# Reshaping a helical minibinder for a ribonucleotide reductase subunit

The starting design was a 91-residue minibinder with three helices. Two lay against the target, the beta subunit of ribonucleotide-diphosphate reductase from Oenococcus oeni, meeting its largely helical surface with a mix of hydrophobic and polar side chains.

Target sequence: MADKKNQFTHYDAINWNKVIDPIDKATWEKLTEQFWLDTRIPISNDMKDWRSLGPVEHKLYDHVFGGLTMLDTLQSQDGMASLLDAAVTPHERAVLNNIKFMESVHAKSYSSIFETLDTPAEIDEIFDWASKNEQLQYKAMINRINFIGLI

Starting binder: NKLKKRIVEIIKMQLESLENMFEVLEVLASNNDPIGDAVDFVADPPLAVLEFILEVIEQLYDDPDEFEELREEVRRLARLFERFLRRRRRR

The predicted pose of the binder on its target:
Amino acid sequence: MADKKNQFTHYDAINWNKVIDPIDKATWEKLTEQFWLDTRIPISNDMKDWRSLGPVEHKLYDHVFGGLTMLDTLQSQDGMASLLDAAVTPHERAVLNNIKFMESVHAKSYSSIFETLDTPAEIDEIFDWASKNEQLQYKAMINRINFIGLI
Amino acid sequence: NKLKKRIVEIIKMQLESLENMFEVLEVLASNNDPIGDAVDFVADPPLAVLEFILEVIEQLYDDPDEFEELREEVRRLARLFERFLRRRRRR
Repeated sequence: MADKKNQFTHYDAINWNKVIDPIDKATWEKLTEQFWLDTRIPISNDMKDWRSLGPVEHKLYDHVFGGLTMLDTLQSQDGMASLLDAAVTPHERAVLNNIKFMESVHAKSYSSIFETLDTPAEIDEIFDWASKNEQLQYKAMINRINFIGLI
Repeated sequence: NKLKKRIVEIIKMQLESLENMFEVLEVLASNNDPIGDAVDFVADPPLAVLEFILEVIEQLYDDPDEFEELREEVRRLARLFERFLRRRRRR
């Protein structure tokens, strides 16, 4: 399917009025409709409730968001990047770039949540936990090795 | 109470993003080309995180109904990714 001659011989601008597979355009538009920014989430209004929680709840929520941050970082920086190399059409690449950007936005949004809810020491603990969690690190390492070997 | 609902909302927004990723992976995997092998490895991290979220929900879960909608959504997505990976796991 991929035509090897295309990487050094010619380059065209993407033409959204001539889409080979119409599902690519529909997917791009669907992704854009579901786009969100961290500023949409008024988490600062919940500080009183956050402070009323015990340390177990803090840790559980912080670890959920820490795990999601790890996932979105990996998928944006390595996962989608590896799929971009395998894509054949500029429309496929545009769809993958859309997902890649969304995942990076989500990864950043958790930092905004941490900044609102947690002390600097608690934030450090969250990222230290993610860095040392053997299940997350094993999955990230295996996937990164596979992504690098792809293509 | 309000905070728990907000946290659930944030998680649901991420789940929606994962479902959108899954739909793209399904399309790419249905193509008869080398990209299908790459897609298998991209689906594995979402499954691991979904399983982790289920464990957290079980720890937070005092009332059977409080997180039920979120738990079912996470299970649904986990089953989608798991079935996708199992289908592709053959060598």

All structures and binding effects here came from computation, not measurement. Each step made one or more replacements in the working design, the best binder up to that point, and was compared with it.

## p.Ile53Trp

The p.Ile53Trp variant was predicted to be a weaker binder than the starting design, which was retained. Ile53, in the binder's second helix, had rested against target Leu68. With tryptophan, no reliable pose emerged, perhaps because the double ring needed too much room.

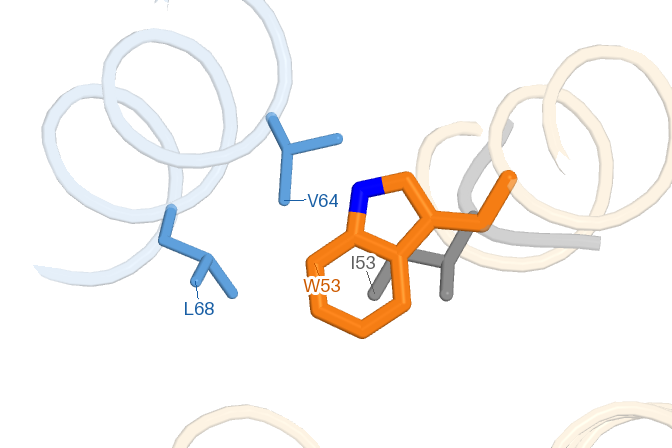
Close-up of p.Ile53Trp near target Val64 and Leu68, with the old side chain gray, the new one orange and target residues blue. Here and below, any dashes link polar atoms that lie close in one sampled model; the discussion ignores those that don't recur across predictions.

## p.Val42Ala and p.Val49Ser

The modelled affinity of the p.Val42Ala and p.Val49Ser variant seemed unchanged, and it was set aside. In helix two, Ala42 still touched target Leu83 but lost valine's contacts with target Gly79 and Gln75. Ser49 traded packing against target Leu71 for a hydrogen bond to Gln75, possibly offsetting the losses.

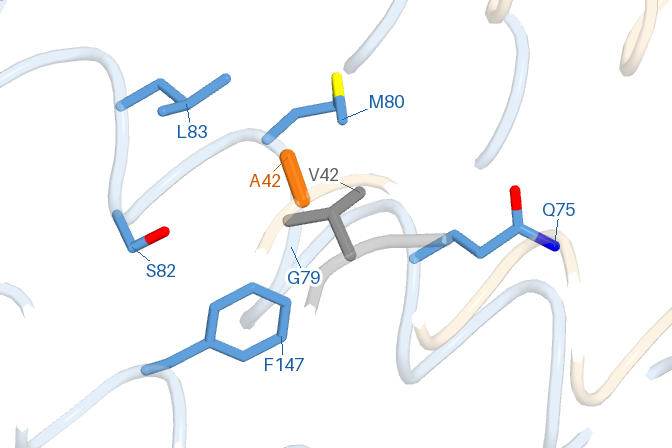
p.Val42Ala near target Gln75, Gly79 and Leu83.

## p.Val49Leu

Introduced into the working design, p.Val49Leu produced no net change in predicted binding and was not kept. Leucine met target Leu71 just as valine had, and the extra carbon found no new partner.

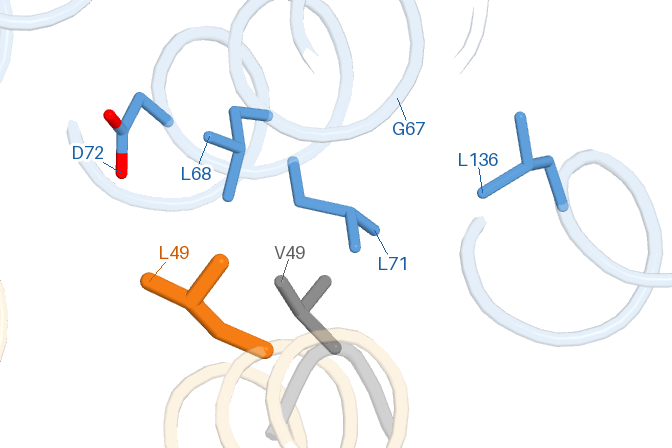
p.Val49Leu near target Leu68 and Leu71.

## p.Leu85Arg

With p.Leu85Arg in place, the binder was predicted to outbind the working design, and it took over that role. Neither side chain at this third-helix position made steady contact with the target. Contacts came and went elsewhere, including a new hydrogen bond from binder Ser17 to target His106, but they did not clearly explain the gain.

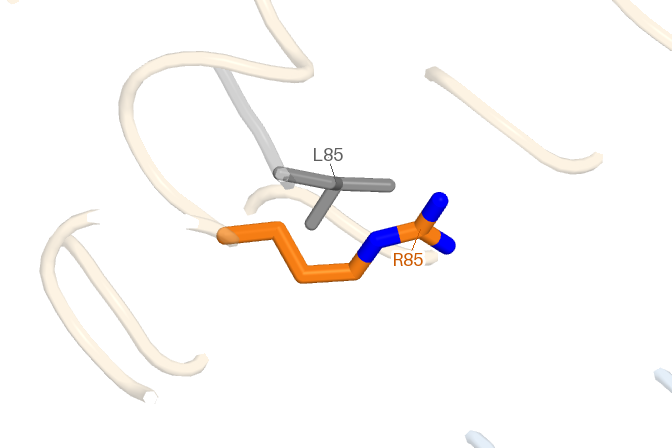
p.Leu85Arg, with no target residue close enough to draw.

## p.Glu51Lys

The p.Glu51Lys variant was computed to bind far worse and was dropped. Glu51, in helix two, had formed a salt bridge with target Lys139. The replacement turned an attractive pair into two positive charges, which may have been why this variant had no convincing pose.

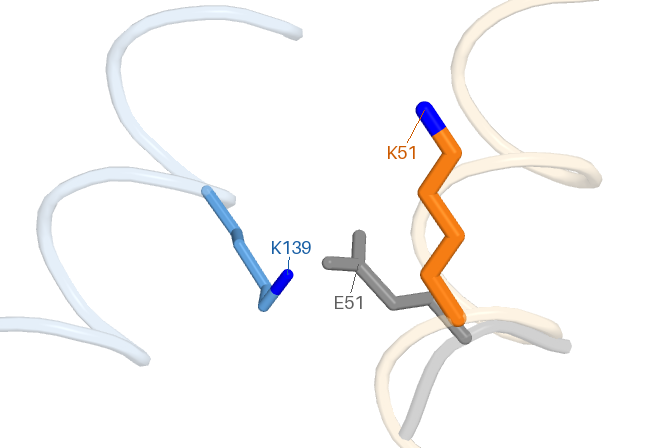
p.Glu51Lys beside target Lys139.

## p.Gln14Ser, p.Pro46Tyr and p.Val56Tyr

Under p.Gln14Ser, p.Pro46Tyr and p.Val56Tyr, predicted affinity fell sharply, and the trio was discarded. In helix one, Ser14 kept glutamine's hydrogen bond to target Tyr110 but lost the one to target Asp72. In helix two, Tyr46 added contacts with target Leu71 and Glu103, while Tyr56 left target Val64 for Lys59, Leu60 and His63. The whole binder shifted, perhaps to accommodate the rings, but no single replacement could be blamed.

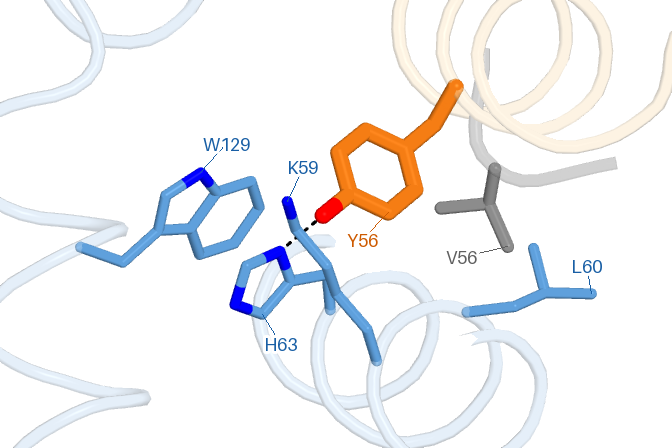
p.Val56Tyr near target Lys59, Leu60 and His63, with the old binder laid onto the new pose.

## p.Asn31Lys and p.Phe41Lys

The p.Asn31Lys and p.Phe41Lys variant was a stronger binder in the prediction and became the working design. Loop residue Asn31 had hydrogen-bonded to target Glu92; lysine formed salt bridges with target Asp21, Asp24 and Glu92, a natural match for that acidic cluster. In helix two, Lys41 kept phenylalanine's contact with target Leu150 and added target Asn146. Either replacement, or both, could have supplied the gain.

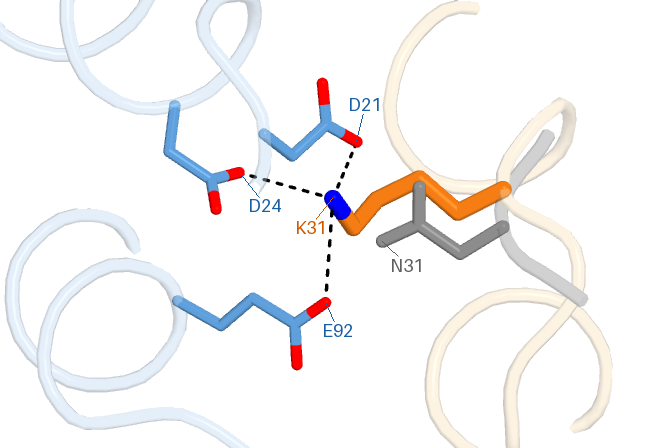
p.Asn31Lys among target Asp21, Asp24 and Glu92.

## p.Arg6Tyr and p.Lys41Ile

The expected affinity of the p.Arg6Tyr and p.Lys41Ile variant was lower, so it was passed over. In helix one, Tyr6 hydrogen-bonded to the backbone of target Ile43 but gave up arginine's salt bridge with target Asp46. Binder Ile41 exchanged target Leu150 for Phe147. The lost charge pair was a plausible cause, though it was not isolated.

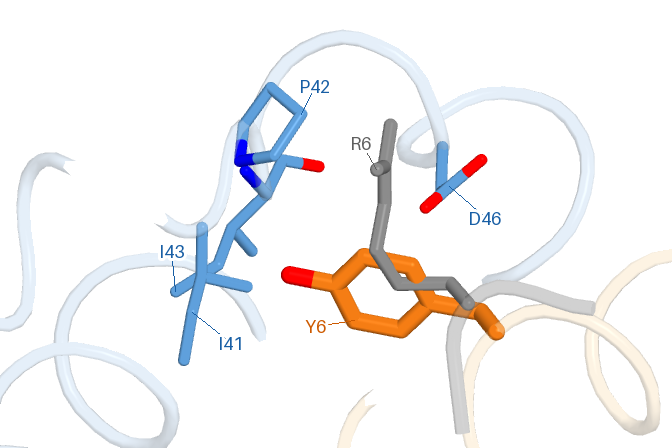
p.Arg6Tyr near target Pro42, Ile43 and Asp46.

## p.Ala38Phe

Introduced into the working design, p.Ala38Phe produced a large loss in predicted binding and went no further. Ala38, in helix two, had only grazed target Leu83, Ala86 and Leu150. With phenylalanine the binder could not be placed with confidence, suggesting that the gap was too tight for a ring.

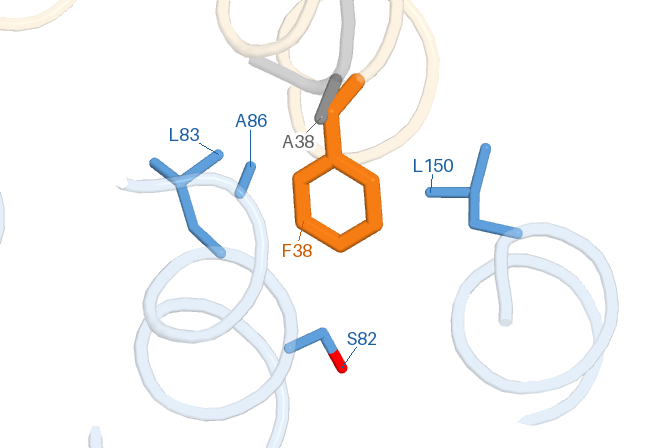
p.Ala38Phe facing target Leu83, Ala86 and Leu150.

## p.Val56Phe

With p.Val56Phe in place, the modelled binder appeared to outbind the working design, and the replacement was carried forward. Late in helix two, phenylalanine kept valine's contact with target Val64 and also reached target Leu60, probably covering more hydrophobic surface. The earlier tyrosine here had come with other replacements and a shifted pose, so it had not ruled out a ring.

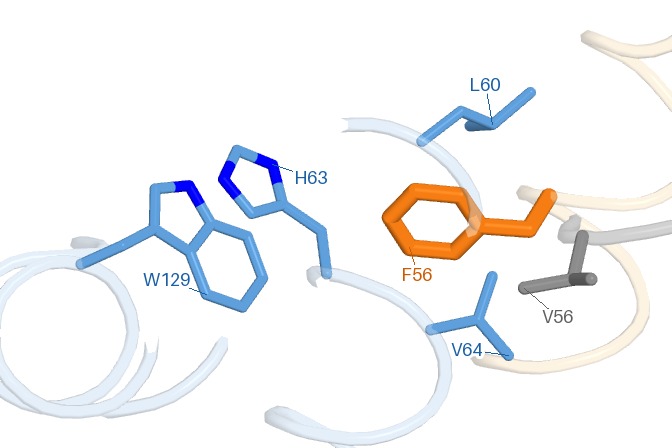
p.Val56Phe near target Leu60 and Val64.

## p.Gln14Lys, p.Met21Gln and p.Glu82Arg

The variant with p.Gln14Lys, p.Met21Gln and p.Glu82Arg was predicted to bind better, and all three were adopted. In helix one, Lys14 replaced glutamine's hydrogen bonds to target Asp72 and Tyr110 with salt bridges to target Asp72 and Glu103 and a hydrogen bond to His106. Gln21 hydrogen-bonded to target Gln75 and Glu103, which methionine had merely leaned on, and still touched target Ile99. Position 82, in helix three, had no steady partner before or after. Better matching of this polar patch was a likely explanation, though the credit could not be divided.

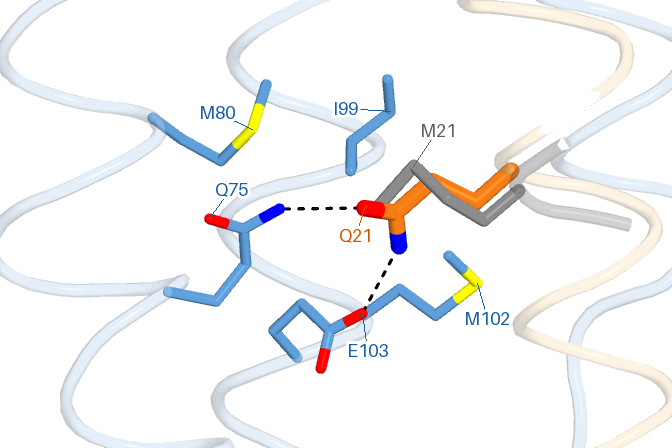
p.Met21Gln near target Gln75, Ile99 and Glu103.

## p.Gly36Ser

Under p.Gly36Ser, computed affinity barely moved, and glycine stayed. Neither residue at this second-helix position engaged the target steadily. Binder Pro34 and Ile35 lost contacts with target Ala86, at no apparent cost.

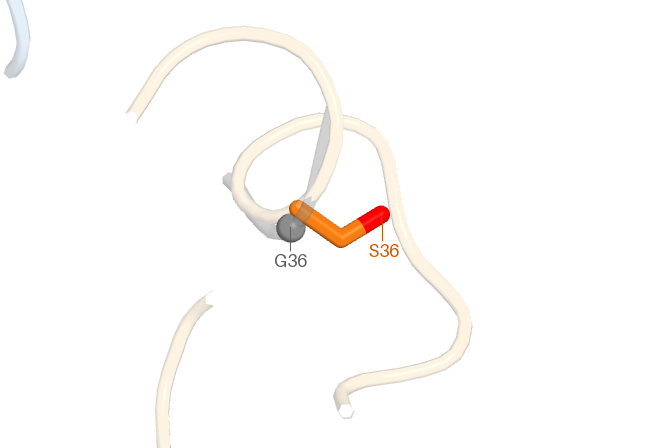
p.Gly36Ser, with no target residue within drawing range.

## p.Ile35Phe

The p.Ile35Phe variant was modelled as a weaker binder and was rejected. Early in helix two, Ile35 had nestled against target Leu83, Glu92 and Leu96 and made a backbone hydrogen bond with target Ala86. Phenylalanine reached target Ala87 but lost Leu83 and that bond. Binder Asp33 and Pro34 also lost contacts, as though the ring had nudged this corner out of place.

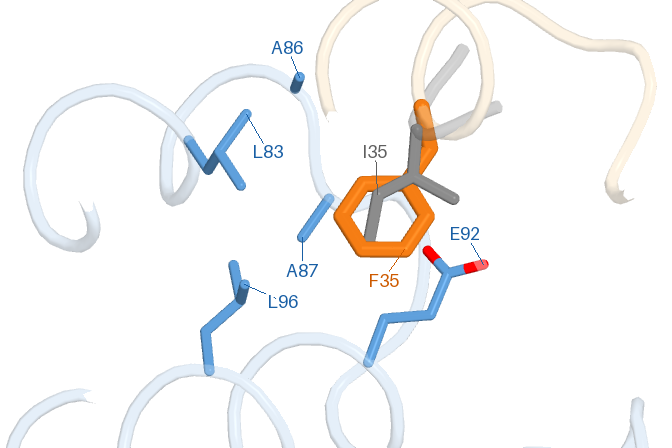
p.Ile35Phe among target Leu83, Ala86, Ala87, Glu92 and Leu96.

## p.Asp44Thr

The p.Asp44Thr variant's predicted affinity seemed the same, so aspartate remained. This second-helix position switched its hydrogen bond from target Asn146 to Asn143, while binder Lys41 gained a backbone bond to Asn146. It looked like an even trade.

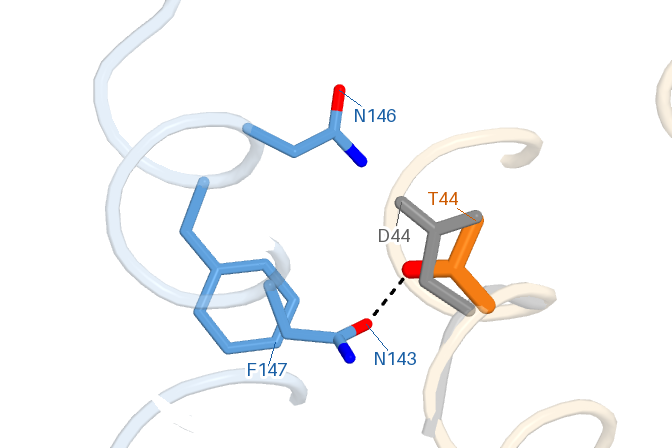
p.Asp44Thr near target Asn143 and Asn146.

## p.Asp37Glu and p.Glu51Lys

Introduced together, p.Asp37Glu and p.Glu51Lys produced no net change in computed binding and were not retained. Position 37, in helix two, had no steady target contact either way. Lys51 lost the salt bridge and only brushed target Lys139, but binder Glu55 took over the pairing. That handover, in a design that had changed since the earlier attempt, may explain why lysine was now tolerated.

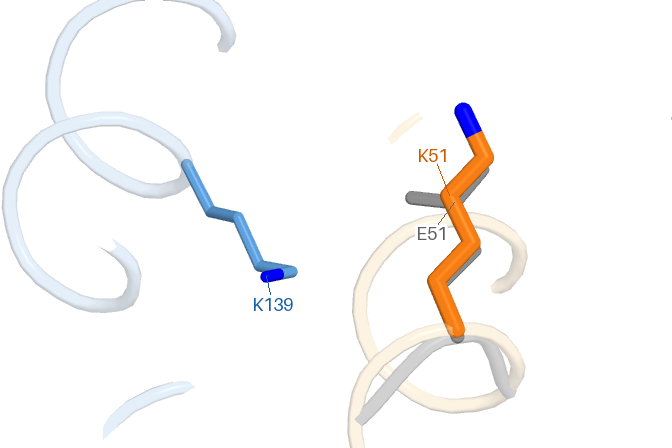
p.Glu51Lys close to target Lys139.

## p.Lys41Arg and p.Leu60Met

With p.Lys41Arg and p.Leu60Met in place, the binder was expected to match the working design, which stayed as it was. Arg41 kept lysine's contacts with the backbone of target Ser82 and with target Phe147, but lost others, including Leu83 and Leu150. In the binder's loop, Met60 still touched target Leu60 and added target Tyr61, perhaps compensating.

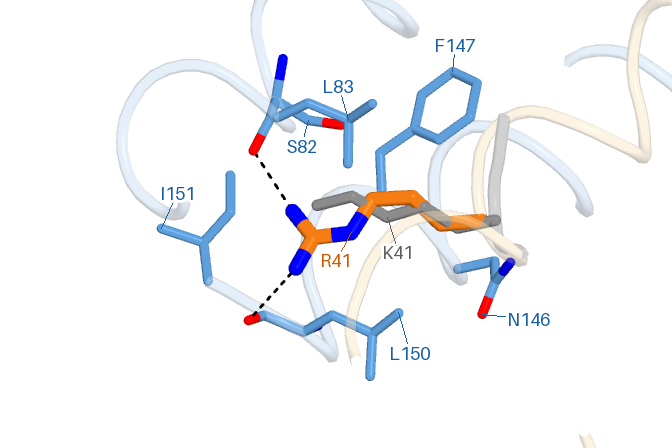
p.Lys41Arg near target Ser82, Leu83, Phe147 and Leu150.

## p.Asp44Glu, p.Ala48Val and p.Glu55Met

The variant with p.Asp44Glu, p.Ala48Val and p.Glu55Met, all in helix two, was predicted to bind about as well and was left behind. Glu44 gave up the hydrogen bond to target Asn146 and lay against target Asn143. Val48 kept alanine's partners, target Leu71 and Lys139, and Met55 lost a faint touch on target Gln135. Binder Glu51 also lost its salt bridge, suggesting that this pair was dispensable here.

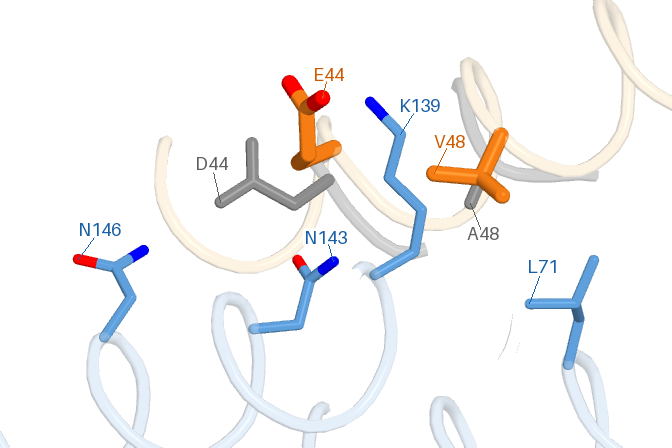
p.Ala48Val and p.Asp44Glu near target Leu71, Lys139, Asn143 and Asn146.

## p.Ile53Phe

Under p.Ile53Phe, modelled affinity dropped steeply, and isoleucine was kept. The ring still met target Leu68, but distant contacts disappeared, including binder Leu3 with target Tyr61 and binder Lys41 with the backbone of target Ser82. As with tryptophan, extra bulk may have disturbed how the helices sat.

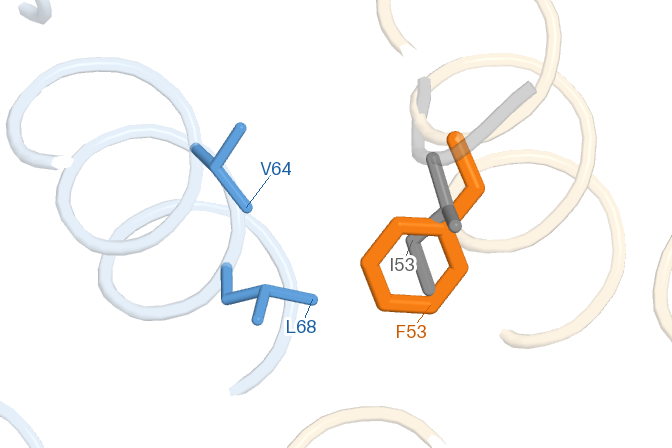
p.Ile53Phe near target Val64 and Leu68.

## The final design and what the target wants

The best design carried p.Gln14Lys, p.Met21Gln, p.Asn31Lys, p.Phe41Lys, p.Val56Phe, p.Glu82Arg and p.Leu85Arg. It was predicted to bind far better than the starting design, with a confidently modelled interface.

Final binder: NKLKKRIVEIIKMKLESLENQFEVLEVLASKNDPIGDAVDKVADPPLAVLEFILEFIEQLYDDPDEFEELREEVRRLARLFRRFRRRRRRR

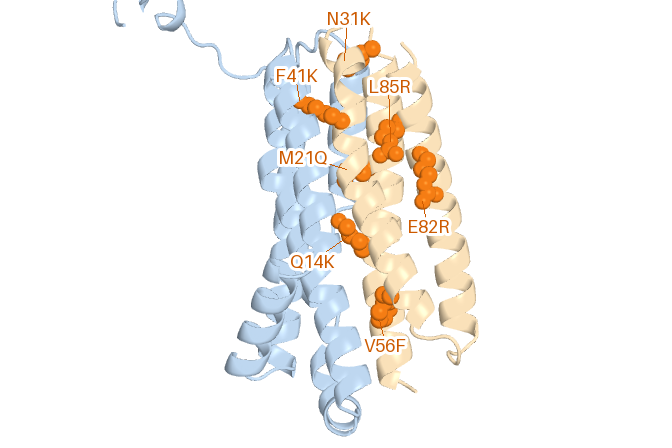
The final complex, with the target pale blue, the binder pale orange and side chains that differ from the start as orange spheres.

The predictions favored positive charge facing the target's acids: binder Arg6 at target Asp46, Lys14 at Asp72 and Glu103, and Lys31 at Asp21, Asp24 and Glu92. They also favored a polar Gln21 by target Gln75 and a long, basic side chain at binder position 41. All of these were tested only in combinations. Arginine at binder position 85 helped for reasons that stayed unclear.

Binder Leu3, Ile7, Ile10, Pro45 and Phe52, never varied, supplied much of the hydrophobic contact, and phenylalanine at 56 was favored beside target Leu60 and Val64. Binder positions 36, 44 and 49 tolerated modest changes. Leaving target Lys139 facing a lysine with no acidic partner looked risky. Above all, the predictions favored keeping isoleucine at binder positions 35 and 53 and alanine at 38, and avoiding aromatic rings at all three.